Minibinder design against dTDP-4-dehydrorhamnose 3,5-epimerase

The target is dTDP-4-dehydrorhamnose 3,5-epimerase from a Nitrososphaerota archaeon.

Target sequence: MIHGVGMAELKKNADERGFFAELVREDWKSFLEGDHIVQFSLSQSHPDVIRAWHRHTRGQNDYLVCISGTIRCCVYDDRKGSKTRGELDEFVLSGTDALWLVRIAGDCWHGYKVISQEPALILYGVTKLYNHAKPDEERLAWDDGSVIPTSINGRADDSRAGRSYDWGGPAGP

Starting binder sequence: MRTEVFIYETPGVNGKIYLELWFPDDRKQVVYRLAPSATREQQDQVVEEAVRAYEEGRLEEFKPSLPGAERVR

Co-folded model of the target and the binder:
């Protein structure tokens, strides 16, 4: 797993009326590693939409919950000097299955594809306020040929290792 | 006669297995979620069943025979 990626299952407190779940608490010190979430944003993405590749250069980390729908998430470590440089973490989040909080080191490339029939609703927490005058967002096209992992989920023998990452299947607008 | 299909196997954060099958000739995609205990052989069986269902025009209604398998898409 890439250095700076963390995952925690959230507790749904369910009964016949539905459920209640805490998404993040400041006293989760070991998971947060000193982070403070200062902004939440909500996005909806239609089936087959790909939102990738993004990274931040000013110390922002990202916290993500897939509230509904199902997404395939990727984090790619291209950080100079990182002990996990060249790794791609590839994992699925499904709000209809379980709620998970994912911490992403924001200086890694990251993104997701909606793989469910329903749209995905993504709650996104960040540790730096969005600066409208000087946005901190670097981008590569989702089909950019320069994202070439040397291992996928810790497997250097994955047949896709050494090739540009292919999101597969249909792609939305 | 060969059916063109692209297969993605991706772990869920809870250890479940997601199989994404893309059939480009008809632009059809299906996604199945399997229990964490599903073996490679069981995953291959789900794929074979889905390909057969596609070839027989039954993909829209198809559900894997593997216990605990769910259709996501």
């Amino acid at each position: 797993m890439i250095h700076g990626v963390g995952m925690a299952e959230l507790k749904k407190n369910a009964d016949e009326r539905g459920f209640f779940a805490e998404l993040v608490r400041e006293d989760w010190k070991s998971f947060l590693e000193g982070d403070h979430i200062v902004q939440f944003s909500l996005s909806q993405s239609h089936p087959d939409v790909i939102r990738a590749w993004h990274r931040h250069t000013r110390g922002q980390n990202d916290y993500l919950v897939c509230i509904s729908g199902t997404i395939r998430c990727c984090v790619y470590d291209d950080r100079k000097g990182s002990k996990t440089r060249g790794e791609l973490d590839e994992f699925v989040l499904s709000g209809t299955d379980a709620l998970w909080l994912v911490r992403i080191a924001g200086d890694c490339w990251h993104g997701y594809k909606v793989i469910s029939q329903e749209p995905a609703l993504i709650l996104y927490g960040v540790t730096k306020l969005y600066n409208h005058a000087k946005p901190d967002e670097e981008r590569l096209a989702w089909d950019d040929g320069s994202v070439i992992p040397t291992s996928i989920n810790g497997r250097a023998d994955d047949s896709r290792a050494g090739r540009s990452y292919d999101w597969g299947g249909p792609a939305g607008p | 006669m060969r059916t063109e299909v692209f297969i993605y196997e991706t772990p869920g954060v809870n250890g479940k297995i997601y199989l994404e099958l893309w059939f480009p000739d008809d632009r059809k995609q299906v996604v199945y979620r399997l229990a964490p205990s599903a073996t490679r052989e069981q995953q291959d069986q789900v794929v074979e069943e889905a390909v057969r269902a596609y070839e027989e025009g039954r993909l829209e209604e198809f559900k894997p025979s593997l216990p605990g398998a769910e259709r996501v898409r």

All structures and effects described here are model predictions, and none has been tested by experiment.

1. What does Lys16Asn + Gln29Leu + Arg73Leu do to the starting binder, the first reference? Predicted binding is greatly reduced, and the mutant cannot be placed reliably on the target. In the reference, Lys16 and Arg73 form salt bridges with target Asp97 and Asp48, while Gln29 rests on target Pro170. Losing the charge pairs is a plausible cause, though no single mutation can be blamed.

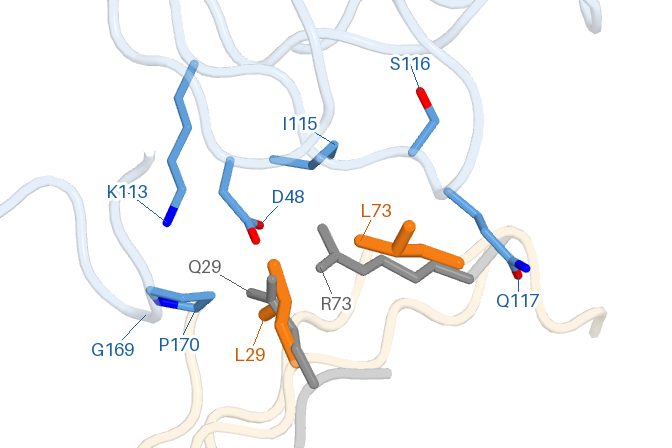
Arg73Leu and Gln29Leu, overlaid on the reference pose near target Asp48, Ser116, Gln117 and Pro170, with old side chains gray, new ones orange and target residues blue. Here and below, any dashes link polar atoms that lie close in one sampled model; the discussion ignores those that don't recur across predictions.

2. How does the binder respond to Tyr8Arg in its first strand? Predicted binding is greatly improved, and this design becomes the reference. Tyr8 lies against target Arg72 and Gly168 and hydrogen-bonds to the Asp166 backbone. Arg8 keeps the Arg72 and Asp166 contacts, adding a salt bridge to target Glu90 and a hydrogen bond to Tyr165. These gains apparently outweigh repulsion from the target's nearby Arg72 and Arg160.

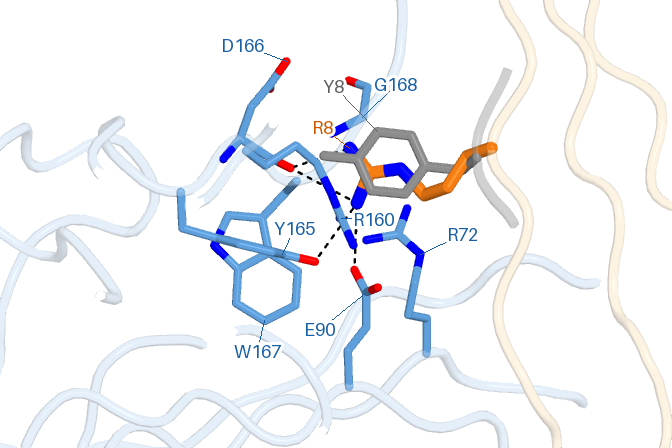
Tyr8Arg with target Arg72, Glu90, Arg160, Tyr165 and Asp166.

3. What follows from Lys16Gly + Glu20Pro in the binder's second strand? Predicted binding is sharply reduced, with no dependable pose. The side chains that pair with target Asp97 and Arg72 are both gone. Glycine and proline also tend to destabilize strands, so the fold itself may suffer.

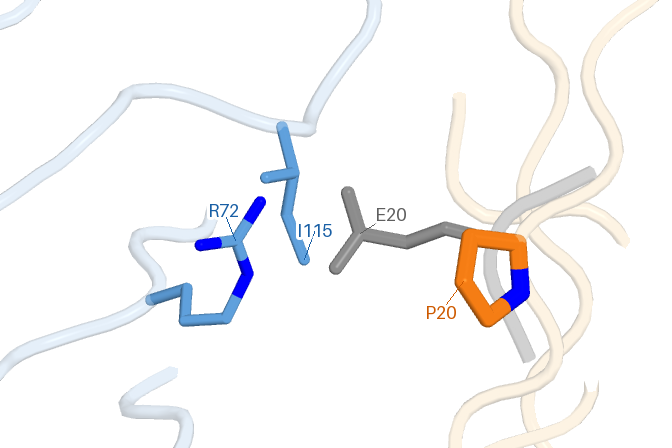
Glu20Pro, overlaid on the reference pose beside target Arg72 and Ile115.

4. How does Arg8Asn + Gly12Ala + Lys16Glu compare with the reference? Its predicted binding is much reduced. Asn8 offers only a hydrogen bond to target Glu90 in place of the arginine's network, and Glu16 turns a salt bridge with target Asp97 into a meeting of like charges. Ala12 gains packing on target Val92, but binder Asn14, Val31 and Arg33 lose contacts. The altered charges probably contribute.

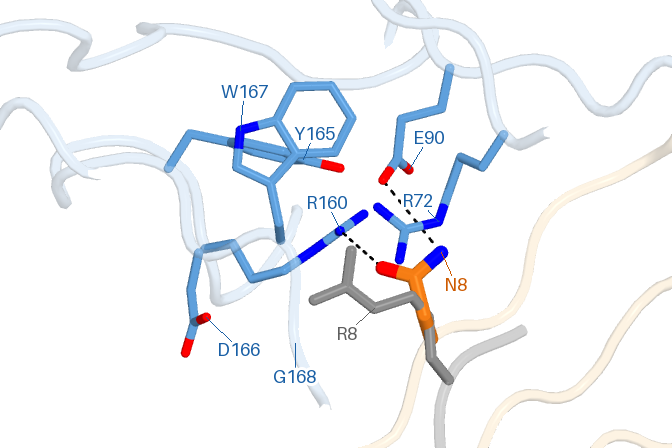
Arg8Asn with target Arg72, Glu90, Tyr165 and Asp166.

5. What happens with Glu20Asn alone? Predicted binding is greatly reduced, and the model finds no convincing placement. Binder Glu20 forms a salt bridge with target Arg72 and lies against Ile115. Asparagine is shorter and neutral, so either reach or charge could be responsible.

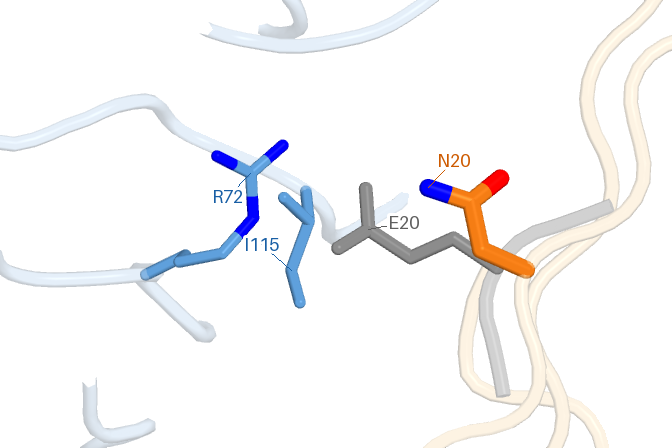
Glu20Asn, overlaid on the reference pose beside target Arg72 and Ile115.

6. What is the effect of Ile7Val in the first strand? Predicted binding is essentially unchanged, and the reference stays. Neither side chain makes lasting contact with the target, and both are β-branched residues that suit a strand.

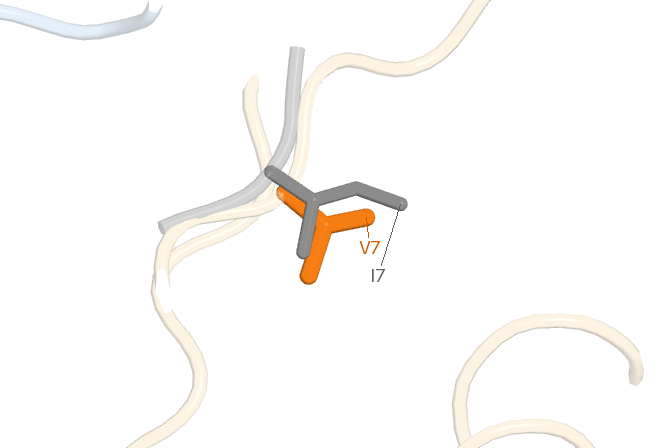
Ile7Val, with no target residue near enough to be drawn.

7. Where does Phe6Thr + Arg8Glu + Arg73Asn leave the binder? Predicted binding is heavily reduced, and the pose is uncertain. Phe6 has no persistent target contact to lose, but Arg8 and Arg73 give up their salt bridges to target Glu90 and Asp48. The arginine replacements are the likelier causes, though their effects cannot be separated.

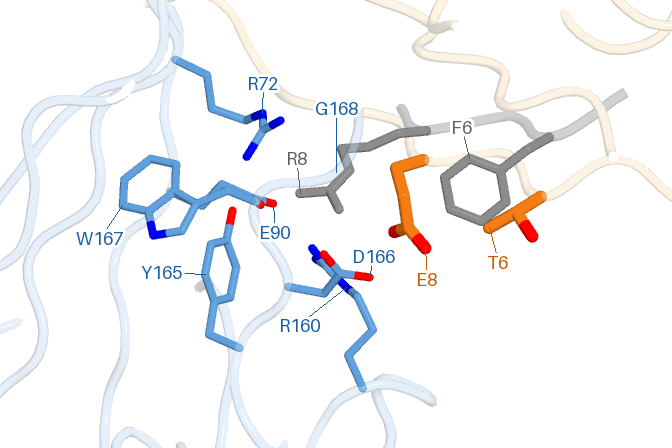
Arg8Glu and Phe6Thr with target Arg72, Glu90, Arg160 and Asp166.

8. How does Thr10Tyr + Val31Gln fare? It leaves predicted binding greatly reduced. Thr10 nestles against target Arg72, Glu90, Phe91 and Val92, whereas Tyr10 misses Phe91. Binder Arg8 also loses its contacts with target Arg72, Glu90 and Tyr165, suggesting that the bulky ring crowds it out. Gln31 stays on target Ile115 and adds a hydrogen bond to its backbone, which does not rescue the design.

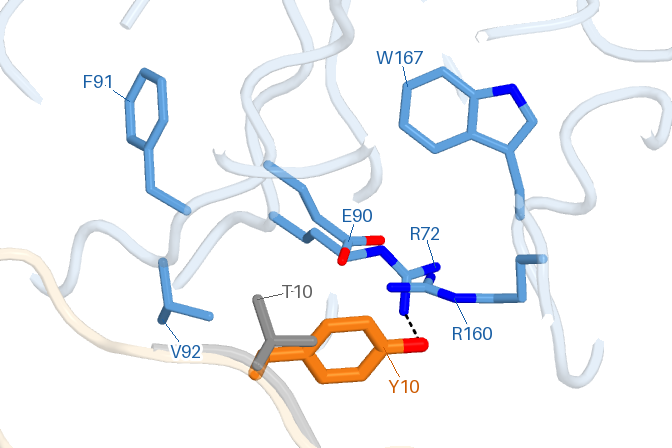
Thr10Tyr with target Arg72, Glu90, Phe91 and Val92.

9. What comes of Tyr18Met + Val72Arg? Predicted binding is strongly reduced, and no trustworthy complex emerges. In the reference, binder Tyr18 covers target Thr70 and Val92, and binder Val72 sits against Thr70 and Ser116. This patch may suit a flat ring and a compact hydrophobic group better than long, flexible side chains.

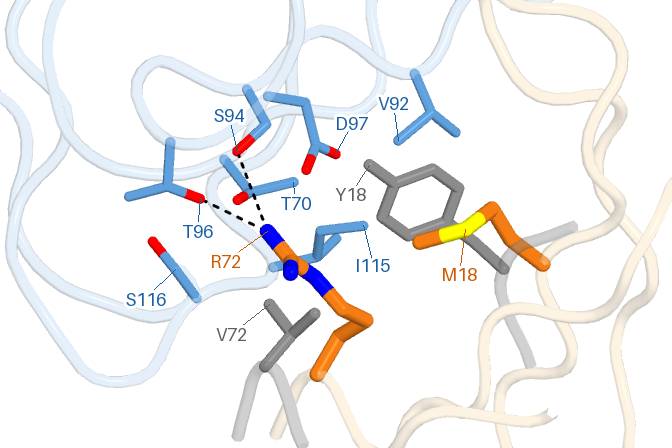
Val72Arg and Tyr18Met with target Thr70, Val92 and Ser116.

10. What does Phe6Glu + Arg8Glu + Lys16Ser bring? Predicted binding is reduced. Glu8 forms salt bridges with target Arg72 and Arg160, but faces the like charge of Glu90 and lacks the arginine's hydrogen bonds. Glu6 brings another negative charge near target Asp166, and Ser16 holds target Asp97 by a hydrogen bond instead of a salt bridge. Elsewhere, binder Asn14 and Tyr18 gain contacts while Trp22 and Arg33 lose some. New salt bridges evidently do not guarantee a net gain on a surface of mixed charge.

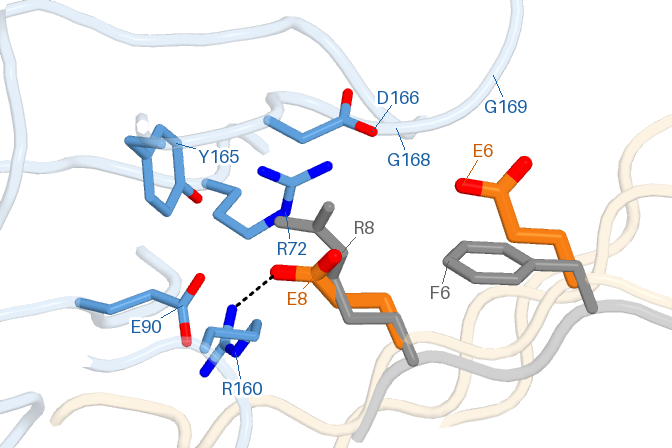
Arg8Glu and Phe6Glu with target Arg72, Glu90, Arg160 and Asp166.

11. What changes with Glu20Asp? Predicted binding is about the same, so the reference is kept. Asp20 no longer reaches target Ile115 but preserves the salt bridge to Arg72, and binder Thr10 gains a hydrogen bond to that arginine. Since the similarly sized asparagine fails in design 5, negative charge appears to matter more here than length.

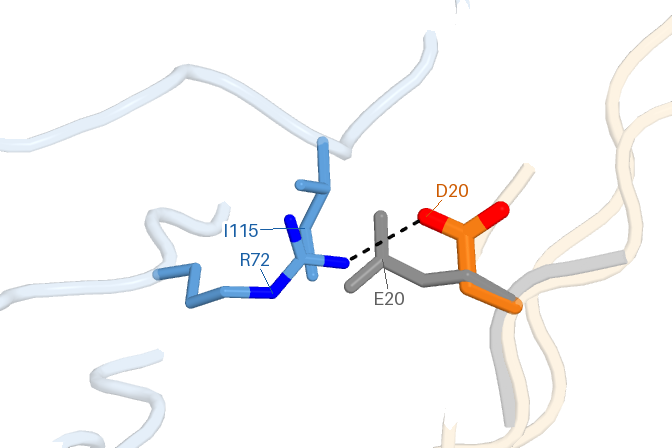
Glu20Asp with target Arg72 and Ile115.

12. How does the binder take Arg8Trp + Thr10Tyr + Arg27Thr? Predicted binding is greatly reduced, with no well-defined pose. Tryptophan cannot reproduce the salt bridge from Arg8 to target Glu90, and a second large ring replaces the compact Thr10 beside it. Binder Arg27 only grazes target Pro170, so the first-strand mutations seem the likelier causes.

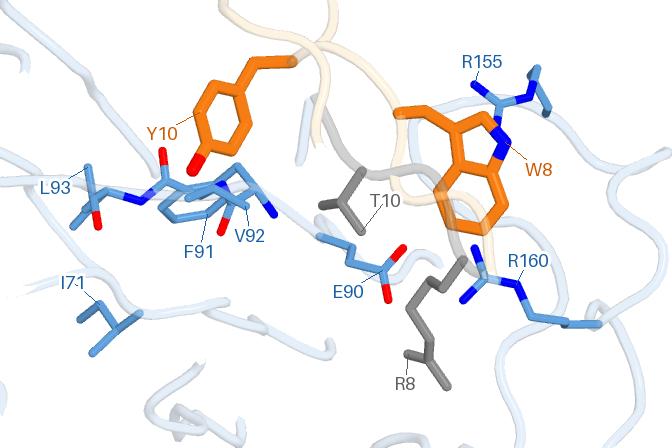
Arg8Trp and Thr10Tyr, overlaid on the reference pose near target Glu90, Phe91, Val92 and Arg160.

13. What does Thr10Met do by itself? Predicted binding is reduced. Like tyrosine, methionine touches target Arg72, Glu90 and Val92 but loses Phe91. Binder Tyr18 and Glu20 also slip off target Thr70 and Ile115, and binder Arg33 loses a salt bridge to target Asp97. A larger residue at position 10 seems to disturb the surrounding fit.

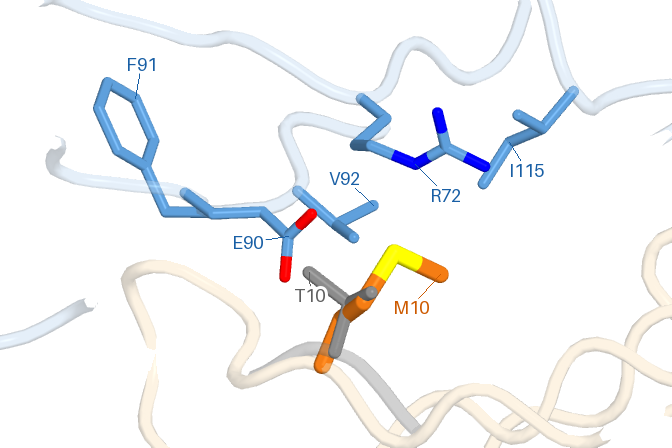
Thr10Met with target Arg72, Glu90, Phe91 and Val92.

14. What results from Glu9Ala + Gln29Tyr? Predicted binding is improved, and both mutations enter the reference. Gln29, in the third strand, merely brushes target Asp48 in the outgoing reference, whereas Tyr29 lies against target Ile115, Gly169 and Pro170. That nonpolar packing probably helps, despite a lost hydrogen bond from binder Arg33 to target Ser94. Position 9 has no lasting target contact with either residue, but an indirect contribution remains possible.

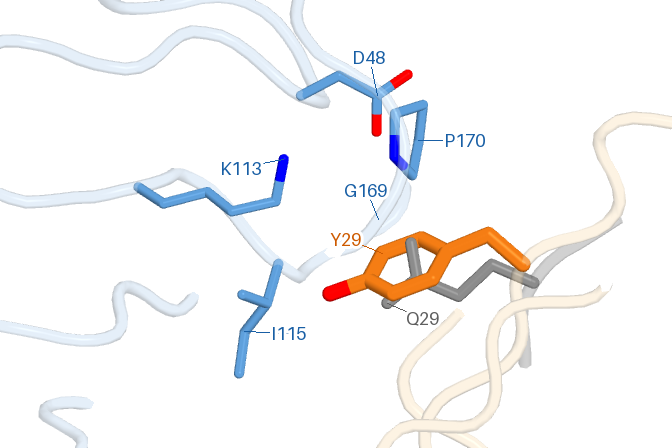
Gln29Tyr with target Asp48, Ile115, Gly169 and Pro170.

15. How does Gly12Ser + Val13Pro + Phe62Leu perform? Predicted binding is improved, and the mutations are carried forward together. Pro13, in a loop, keeps the valine's packing on target Met7, Leu93 and Trp100 but loses Phe91 and a backbone hydrogen bond to Val92. Ser12, like glycine, hardly meets target Val92, position 62 remains without steady contact, and binder Tyr29 loses target Gly169. The contacts do not explain the gain, although proline may stiffen the loop in a useful shape.

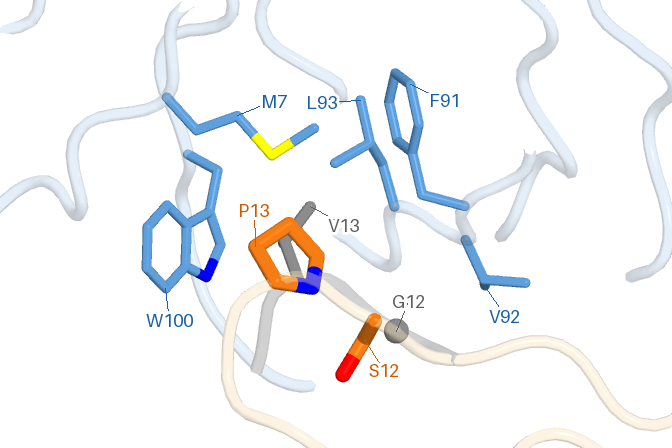
Val13Pro and Gly12Ser with target Met7, Phe91, Val92, Leu93 and Trp100.

The best design overall is design 15, which carries Tyr8Arg + Glu9Ala + Gly12Ser + Val13Pro + Gln29Tyr + Phe62Leu. Its interface is modelled with confidence, and its predicted binding is greatly improved over the start.

Final binder sequence: MRTEVFIRATPSPNGKIYLELWFPDDRKYVVYRLAPSATREQQDQVVEEAVRAYEEGRLEELKPSLPGAERVR

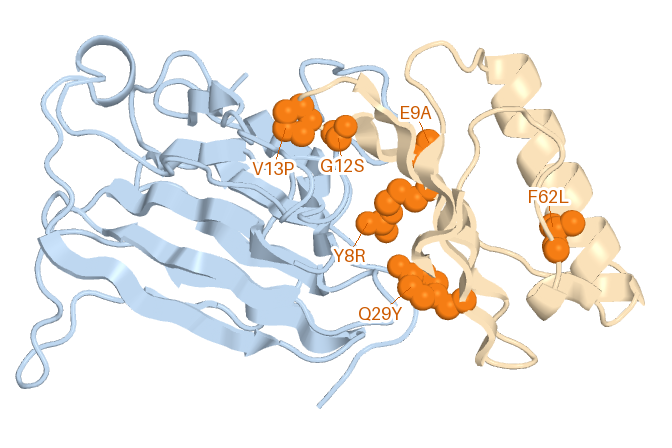
The final complex, with the target pale blue, the binder pale orange and side chains that differ from the start as orange spheres.

The predictions favor a binder that matches this target's charges site by site. The clearest preferences are arginine at binder position 8, reaching target Glu90, Tyr165 and the Asp166 backbone, and an acidic residue at 20, facing target Arg72. Lys16 and Arg73 opposite target Asp97 and Asp48 also look worth keeping, though they are only ever changed alongside other residues.

For packing, the predictions favor a small threonine at binder position 10, next to the backbone hydrogen bond between binder Pro11 and target Val92. The best design also sets Pro13 against target Met7, Leu93 and Trp100, and uses aromatic Tyr18, Trp22 and Tyr29 with compact Val31 and Val72 to cover target Thr70, Val92, Ile115 and Pro170, although their individual contributions are not isolated. The modelled results argue against bulk at position 10, loss of the negative charge at 20, replacement of Arg8, and combinations that strip the basic residues facing the target's aspartates.